# A helical minibinder against a Pedobacter DUF3347 protein

The starting design is a 91-residue minibinder that lays its second helix across loops and strands of a DUF3347 domain-containing protein from Pedobacter, with helices 4 and 5 touching alongside. Nothing here comes from an assay: the structures and all effects on binding are a model's predictions.

Target sequence: MKNLFKFWTVHVLVLIVAGSVSAQEKAAAVNPLQAYYEVKDALISSNASVAGTKATALINAIKANEKTNASKVLRDKILFDAEHIAESKDIEHQRDHFTSLSTDFYALVKAVKLNDKPVYYAYCPMKKSYWLSEGEAIKNPYYGNKMLTCGKVAEVLK

Starting binder: MSALEELFRSDGLSEPILDVLYVIRARIESREAEGEDSPEEEEKDERMFRYIKHQIESGNAEKILKKMEESDPDEFFRSMQEEGDEWFESQ

Structure prediction before any mutation:
């Protein structure tokens, strides 16, 4: 009786929380750019588990956004790399896929105007790779704390 | 003004050399943030900056660029410190 009541109470609480979280995630998933920034932030923090979870959210956000269909080639390339990030627990493998993901995603953002605020296109000379940022501050997703400030703003997309 | 900041303000730096300076600065900042800075490390950095300046002025910057391409960040930074120490001892 106690154990059955505990399971029932947990299920009801989870359903209520899941419903609220699902509504907020659906609102965030309408914006693929915000989902991309969450993958970037996980890589900055060197958190492979969170990077994988956020890459799944990015995949869902891209699939749910009709504008991303304007360039099937870029969309499919971005999804390929995001899927590899989502399936991996190896931060180095995730960061390797994040290089091409970032270049192709920047091209998609420009092509279909996914941004309503400036996008800062940063470059890491050591990795010879780019990323998108919501601000001017350099926080490197390829090296995290080992080289946190390694980079420069290469372009600003207004 | 540190010797690194003086290097950044030098006229005529190529973009690849500026990139070297960005990498070196980022590594030093990370060492400081990790609490691993020391007077001994700062002295090695000073020798490294003077060595890099000498290499640029002598037309030898390509060696530095190739080393950066062939190294991970820790290998690159440590090799530049070692070359700076060796150069300074040979003066």
């Amino acid at each position: 009786m106690k154990n059955l009541f505990k399971f029932w109470t947990v299920h009801v609480l989870v359903l209520i929380v899941a419903g609220s979280v699902s509504a907020q995630e659906k609102a965030a998933a309408v914006n693929p750019l915000q989902a991309y920034y969450e993958v970037k932030d996980a890589l900055i923090s060197s958190n492979a588990s969170v990077a994988g979870t956020k890459a799944t959210a990015l995949i869902n956000a891209i699939k749910a956004n009709e504008k991303t269909n304007a360039s099937k080639v870029l969309r499919d390339k971005i999804l390929f790399d995001a899927e590899h990030i989502a399936e991996s627990k190896d931060i180095e493998h995730q960061r390797d896929h994040f290089t091409s993901l970032s270049t192709d995603f920047y091209a998609l953002v420009k092509a279909v105007k996914l941004n309503d605020k400036p996008v800062y296109y940063a470059y890491c000379p050591m990795k010879k790779s780019y990323w998108l940022s919501e601000g001017e501050a350099i926080k490197n997703p390829y090296y995290g704390n080992k080289m946190l400030t390694c980079g420069k703003v290469a372009e600003v997309l207004k | 003004m540190s010797a690194l900041e003086e290097l950044f303000r030098s006229d005529g730096l190529s973009e690849p050399i500026l990139d070297v300076l960005y990498v070196i600065r980022a590594r030093i900042e990370s060492r400081e943030a990790e609490g691993e800075d020391s007077p001994e490390e700062e002295e090695k950095d000073e020798r490294m900056f003077r060595y890099i300046k000498h290499q640029i002025e002598s037309g030898n910057a390509e060696k530095i660029l190739k080393k950066m391409e062939e190294s991970d960040p820790d290998e690159f930074f440590r090799s530049m410190q070692e070359e700076g120490d060796e150069w300074f001892e040979s003066q």

On binder helix 2, Glu15, Asp19 and Tyr22 meet target Lys152, while Val23 and Arg27 rest against target Met147. Farther along, Ala26, Glu29 and Ser30 face the target loop spanning Asn145 to Cys150. Binder Met68 and Pro73 contact target Met126. Throughout, residues numbered above 100 belong to the target, and the rest to the binder. Each trial mutates the best design so far, called the reference, and is judged against it.

## Helix 2 and the target loop

Trial 1 makes A26V, at an alanine that sits against target Thr149 and Cys150. Set against the reference, the variant is predicted to be a roughly equivalent binder, so Ala26 stays. Valine also reaches Met147 and Tyr22 gains contacts, but hydrogen bonds from Glu29 to Thr149 and from Ser30 to Asn145 disappear. The gains and losses may cancel.

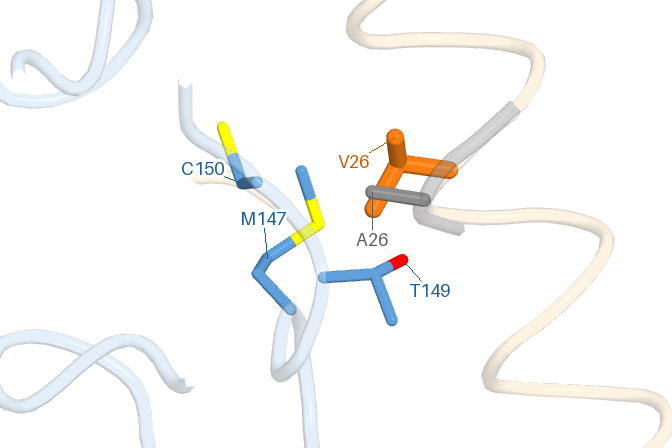
A26V, with the old side chain in gray, the new one in orange, and target Met147, Thr149 and Cys150 in blue. Here and below, any dashes link polar atoms that lie close in one sampled model; the discussion ignores those that don't recur across predictions.

Trial 2 combines S30T and E69L. Ser30 hydrogen-bonds to the backbone of target Asn145 and Lys146, and Glu69 forms a salt bridge with Lys128. The pair is predicted to strongly disfavor complex formation. The variant cannot be placed reliably on the target, so contacts offer no explanation, and neither mutation can be blamed alone.

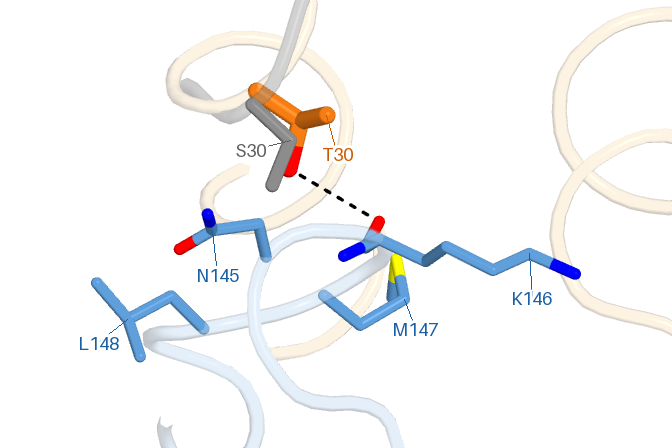
S30T beside target Asn145, Lys146, Met147 and Leu148.

Trial 3 changes only that backbone-bonding serine, with S30Q. Predicted binding drops. Glutamine touches Asn145 and Lys146 but hydrogen-bonds only to the former, and binder Asp74 loses its salt bridge to Lys146. A longer side chain probably fits poorly this close to the target backbone.

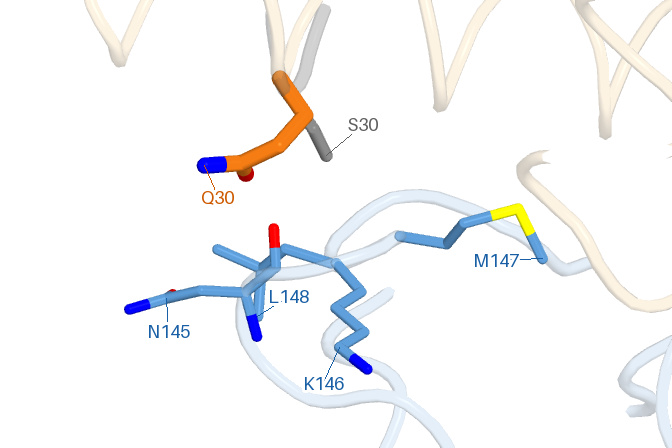
S30Q with the target loop from Asn145 to Leu148.

## Target Lys152, Met126 and the loop beside them

Trial 4 makes E15Q, at a glutamate salt-bridged to target Lys152. What the mutation produces in the model is weaker binding. Gln15 only grazes the lysine. Since glutamine is nearly glutamate's size, the missing negative charge is the likely cause.

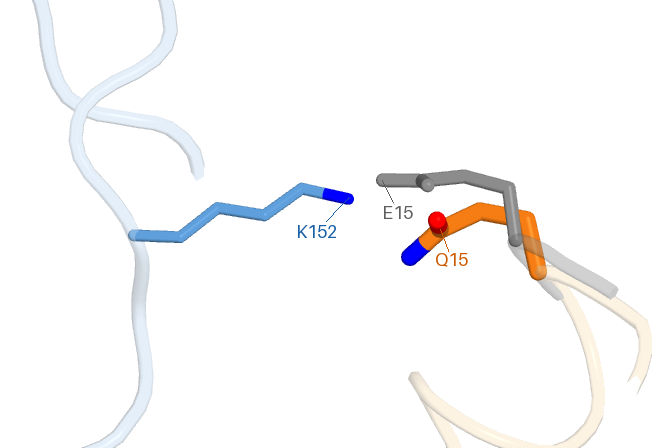
E15Q and target Lys152.

Trial 5 introduces S71D in a binder loop, where serine just brushes target Met126. The predicted binding call is an improvement, and this variant becomes the reference. The Asp71 backbone hydrogen-bonds to Tyr143. Met68 gains contact with Pro125 and a backbone hydrogen bond to Lys128, and Phe76 meets Met126, although Glu69 loses its salt bridge. Aspartate may help by settling the loop into a shape that fits the target.

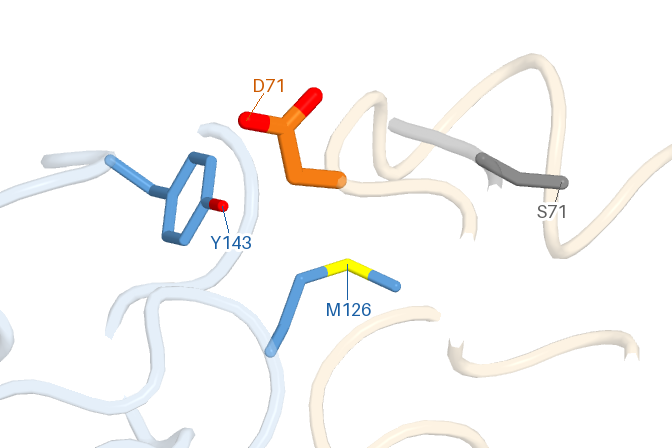
S71D near target Met126 and Tyr143, with the old binder laid onto the new pose.

Trial 6 tries A26S, replacing the methyl group against target Thr149 and Cys150. Compared with the reference, the variant is a weaker predicted binder. Serine hydrogen-bonds to Thr149 and the Cys150 backbone, while Ser30 loses some contact with Lys146. The new bonds may not repay the cost of stripping water from a hydroxyl.

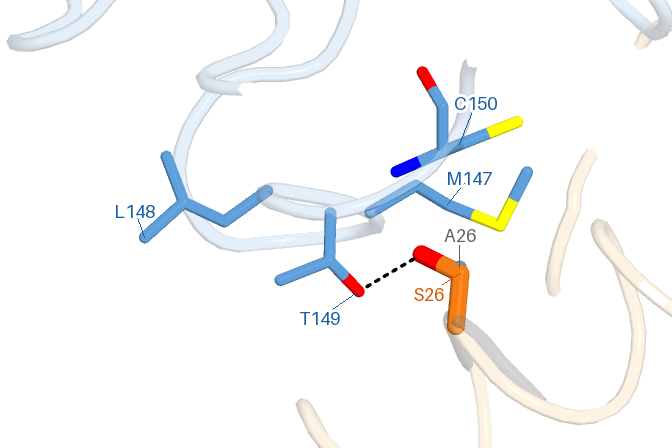
A26S with target Met147, Leu148, Thr149 and Cys150.

Trial 7 makes D19W, where aspartate touches target Pro125 and pairs with the charge of Lys152. In the model, this strongly disfavors complex formation. Tryptophan spreads over Tyr123, Pro125 and Lys152, but the salt bridge goes, as do Glu15's bridge and Pro73's contact with Met126. Added nonpolar surface apparently cannot replace charge pairing here.

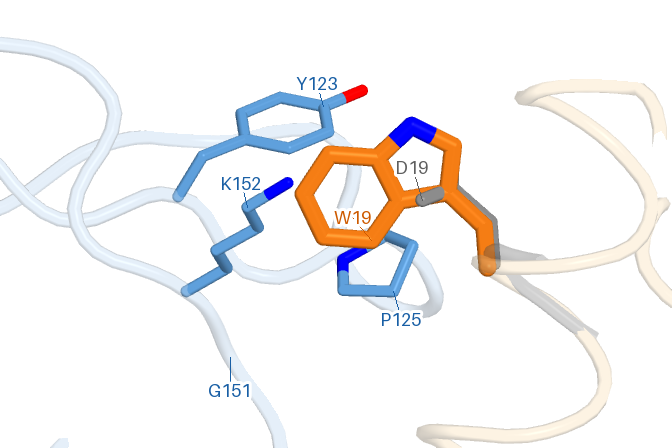
D19W with target Tyr123, Pro125, Gly151 and Lys152.

## Around the target's methionines

Trial 8 pairs E34Q with M68K. Glu34 scarcely reaches target Asn145, while Met68 lies against Pro125 and Met126 and bonds through its backbone to Lys128. Computed binding drops. Gln34 gains a hydrogen bond to the Asn145 backbone, but Lys68 only skims Pro125 and Lys128. A positive charge may suit this nonpolar patch beside a lysine poorly, though the trial does not separate the mutations.

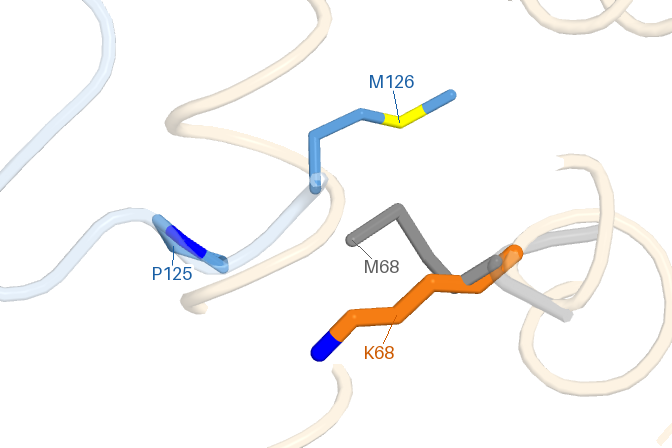
M68K beside target Pro125 and Met126.

Trial 9 combines R27Q and D72N. Arg27 leans on target Met147, and Asp72 has marginal contact with Met126. Together they produce weaker predicted binding. Both new residues keep those contacts, yet the backbone hydrogen bonds of Met68 and Asp71 vanish. Either mutation might have shifted the binder loop.

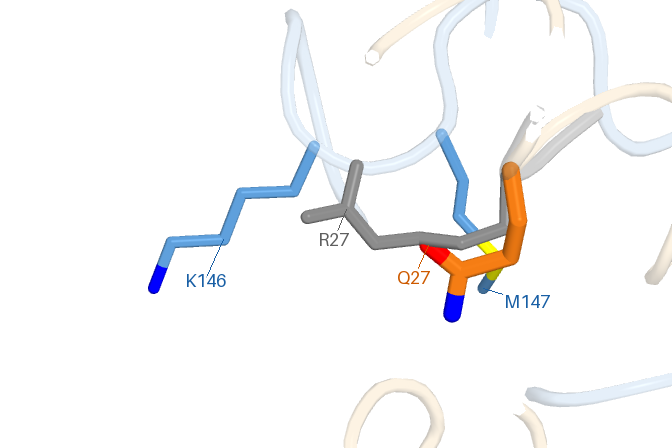
R27Q beside target Lys146 and Met147.

Trial 10 makes R27Y alone, again replacing the arginine on target Met147. The computed call is improved binding, and Tyr27 joins Asp71 in the reference. Tyrosine still contacts Met147, and Pro73 takes over from Ser30 in nestling against Lys146. These small changes do not clearly explain the gain, but aromatic rings often pair well with methionine, and removing a positive charge near Lys146 may help.

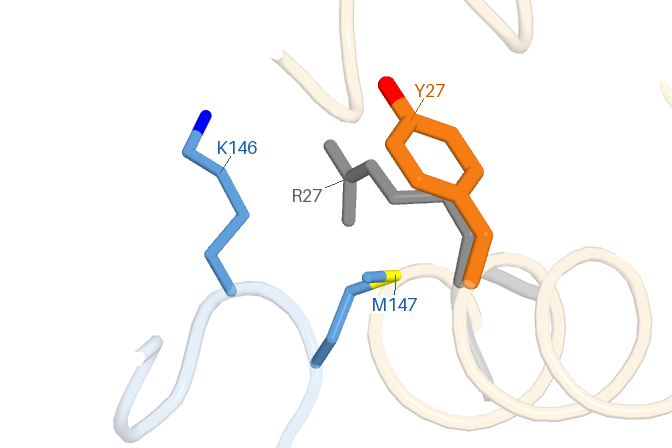
R27Y beside target Lys146 and Met147.

## The target loop from Asn145 to Cys150

Trial 11 joins S30L and D74Y. Ser30 bonds to the target backbone at Asn145 and Lys146, and Asp74 is salt-bridged to Lys146. Predicted binding drops sharply. Leu30 hardly meets the loop, Tyr74 finds no lasting partner, and contacts of Val23 with Met147 and Pro73 with Lys146 are lost. Removing the polar anchors probably loosens this edge, with each mutation's share unknown.

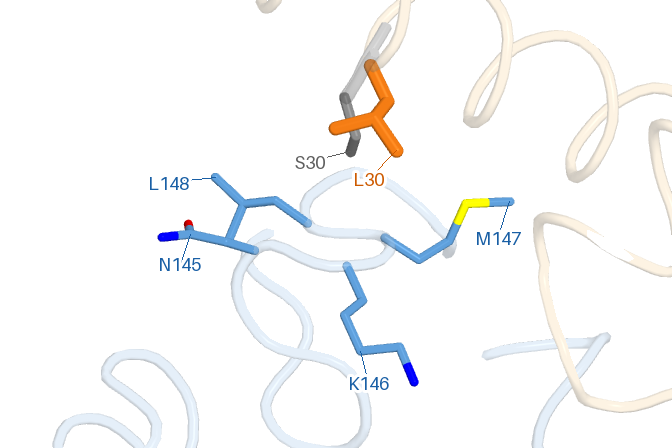
S30L with target Asn145, Lys146, Met147 and Leu148.

Trial 12 makes S30D, at the same serine bonded to the loop backbone. Set against the reference, the variant is modelled as a far weaker binder. Aspartate forms a salt bridge with Lys146 but gives up the backbone hydrogen bonds. Unlike serine's hydroxyl, a carboxylate cannot donate a hydrogen bond, which may matter more here than attracting a lysine.

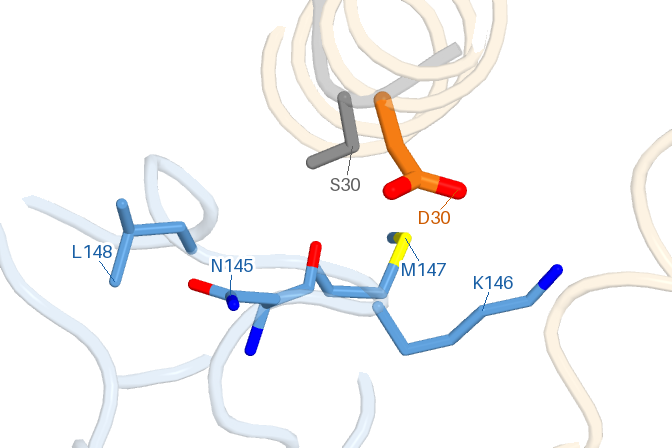
S30D with the target loop from Asn145 to Leu148.

Trial 13 introduces A26D, where alanine now rests against target Cys150. The mutation is expected to disfavor complex formation heavily. Asp26 hydrogen-bonds to Thr149, while Glu29 loses its own bond to that residue. With valine tolerated, serine harmful and aspartate much more so, the site seems to prefer a nonpolar group.

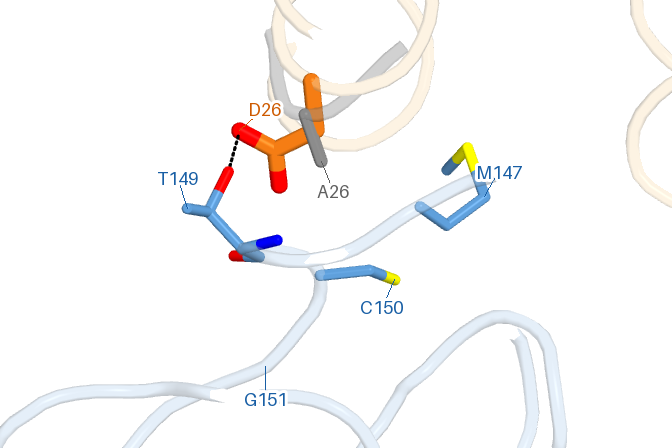
A26D with target Met147, Thr149, Cys150 and Gly151.

## Either side of target Pro125

Trial 14 makes M68W, replacing the methionine that contacts target Pro125 and Met126 and bonds through its backbone to Lys128. What it produces is much weaker predicted binding. Tryptophan keeps the nonpolar contacts, but the backbone bond breaks and Pro73 leaves Lys146. The bulky ring may push this part of the binder out of position.

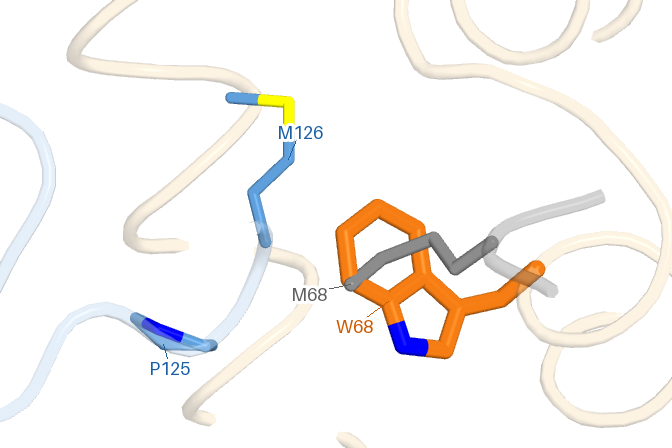
M68W beside target Pro125 and Met126.

Trial 15 combines E34D, at the glutamate grazing target Asn145, with M68V, at that same methionine. The predicted binding call is essentially unchanged, so the reference stands. Asp34 makes no stable contact. Val68 leaves Pro125 and Met126 but retains the backbone bond to Lys128, and Val23 picks up Pro125. Since the lysine and tryptophan variants both lose that bond, it may matter more than side-chain contact, although E34D clouds the comparison.

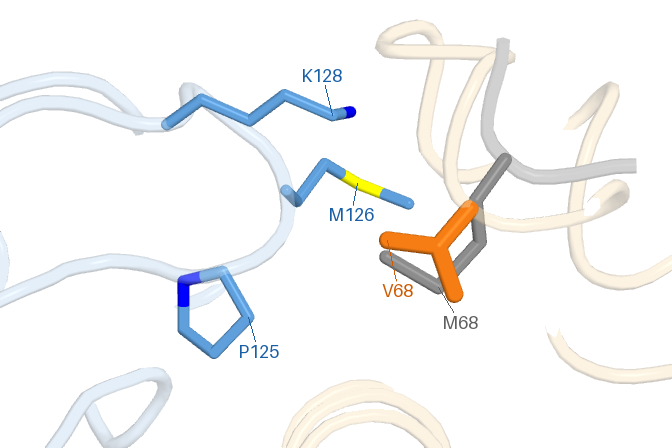
M68V with target Pro125, Met126 and Lys128.

Trial 16 pairs R9E with Y22I. Arg9, on helix 1, has no persistent target contact, while Tyr22 lies along Lys152. The pair is predicted to favor complex formation, and both mutations are kept. Ile22 contacts Gly151 as well as Lys152, and Glu9 remains without a partner. Isoleucine may fit more snugly, or the charge reversal may suit a lysine-rich site from a distance; the trial isolates neither.

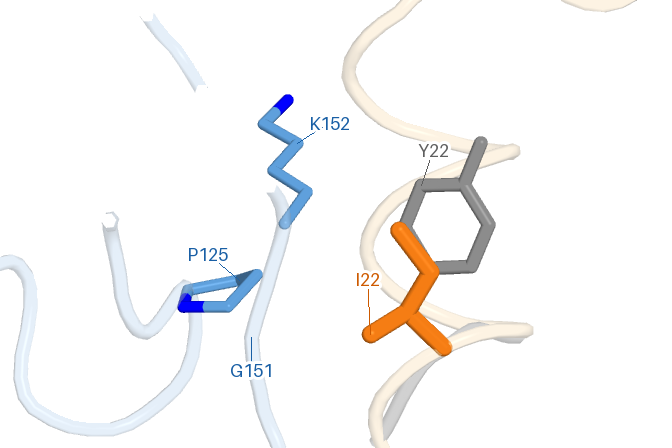
Y22I with target Pro125, Gly151 and Lys152.

## The interface as a whole

The best design carries R9E, Y22I, R27Y and S71D. It is predicted to bind far better than the starting design, and its interface is modelled with confidence.

Final binder: MSALEELFESDGLSEPILDVLIVIRAYIESREAEGEDSPEEEEKDERMFRYIKHQIESGNAEKILKKMEEDDPDEFFRSMQEEGDEWFESQ

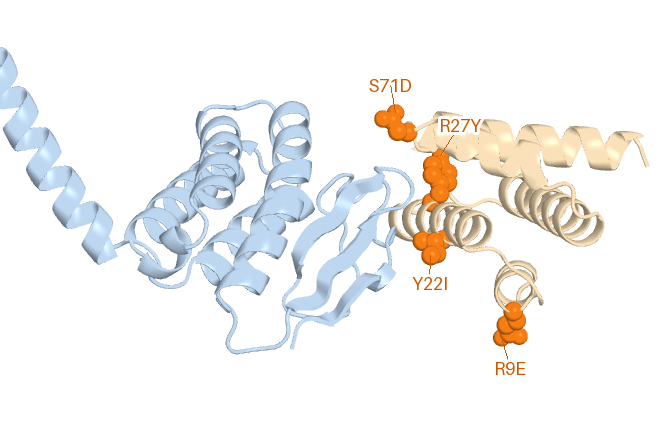
The final complex, with the target in pale blue, the binder in pale orange and side chains that differ from the start as orange spheres.

The predictions favor a nonpolar center with well-placed polar groups around it. On binder helix 2, that means acidic residues at 15 and 19 for target Lys152, a small nonpolar residue at 26, tyrosine at 27 beside Val23 on Met147, and serine at 30 for the target's loop backbone. Ile22 is favored in company with Glu9.

Beyond helix 2, they favor aspartate at 71 and preserving the backbone hydrogen bonds from positions 68 and 71 to target Lys128 and Tyr143. Pro73 and Phe76 cover Met126, and Asp74 pairs with Lys146, though none of these is tested alone. The changes to avoid are removing the charges that face Lys152, putting polar groups at 26, enlarging the side chain at 30, and placing a bulky ring, or possibly a positive charge, at 68.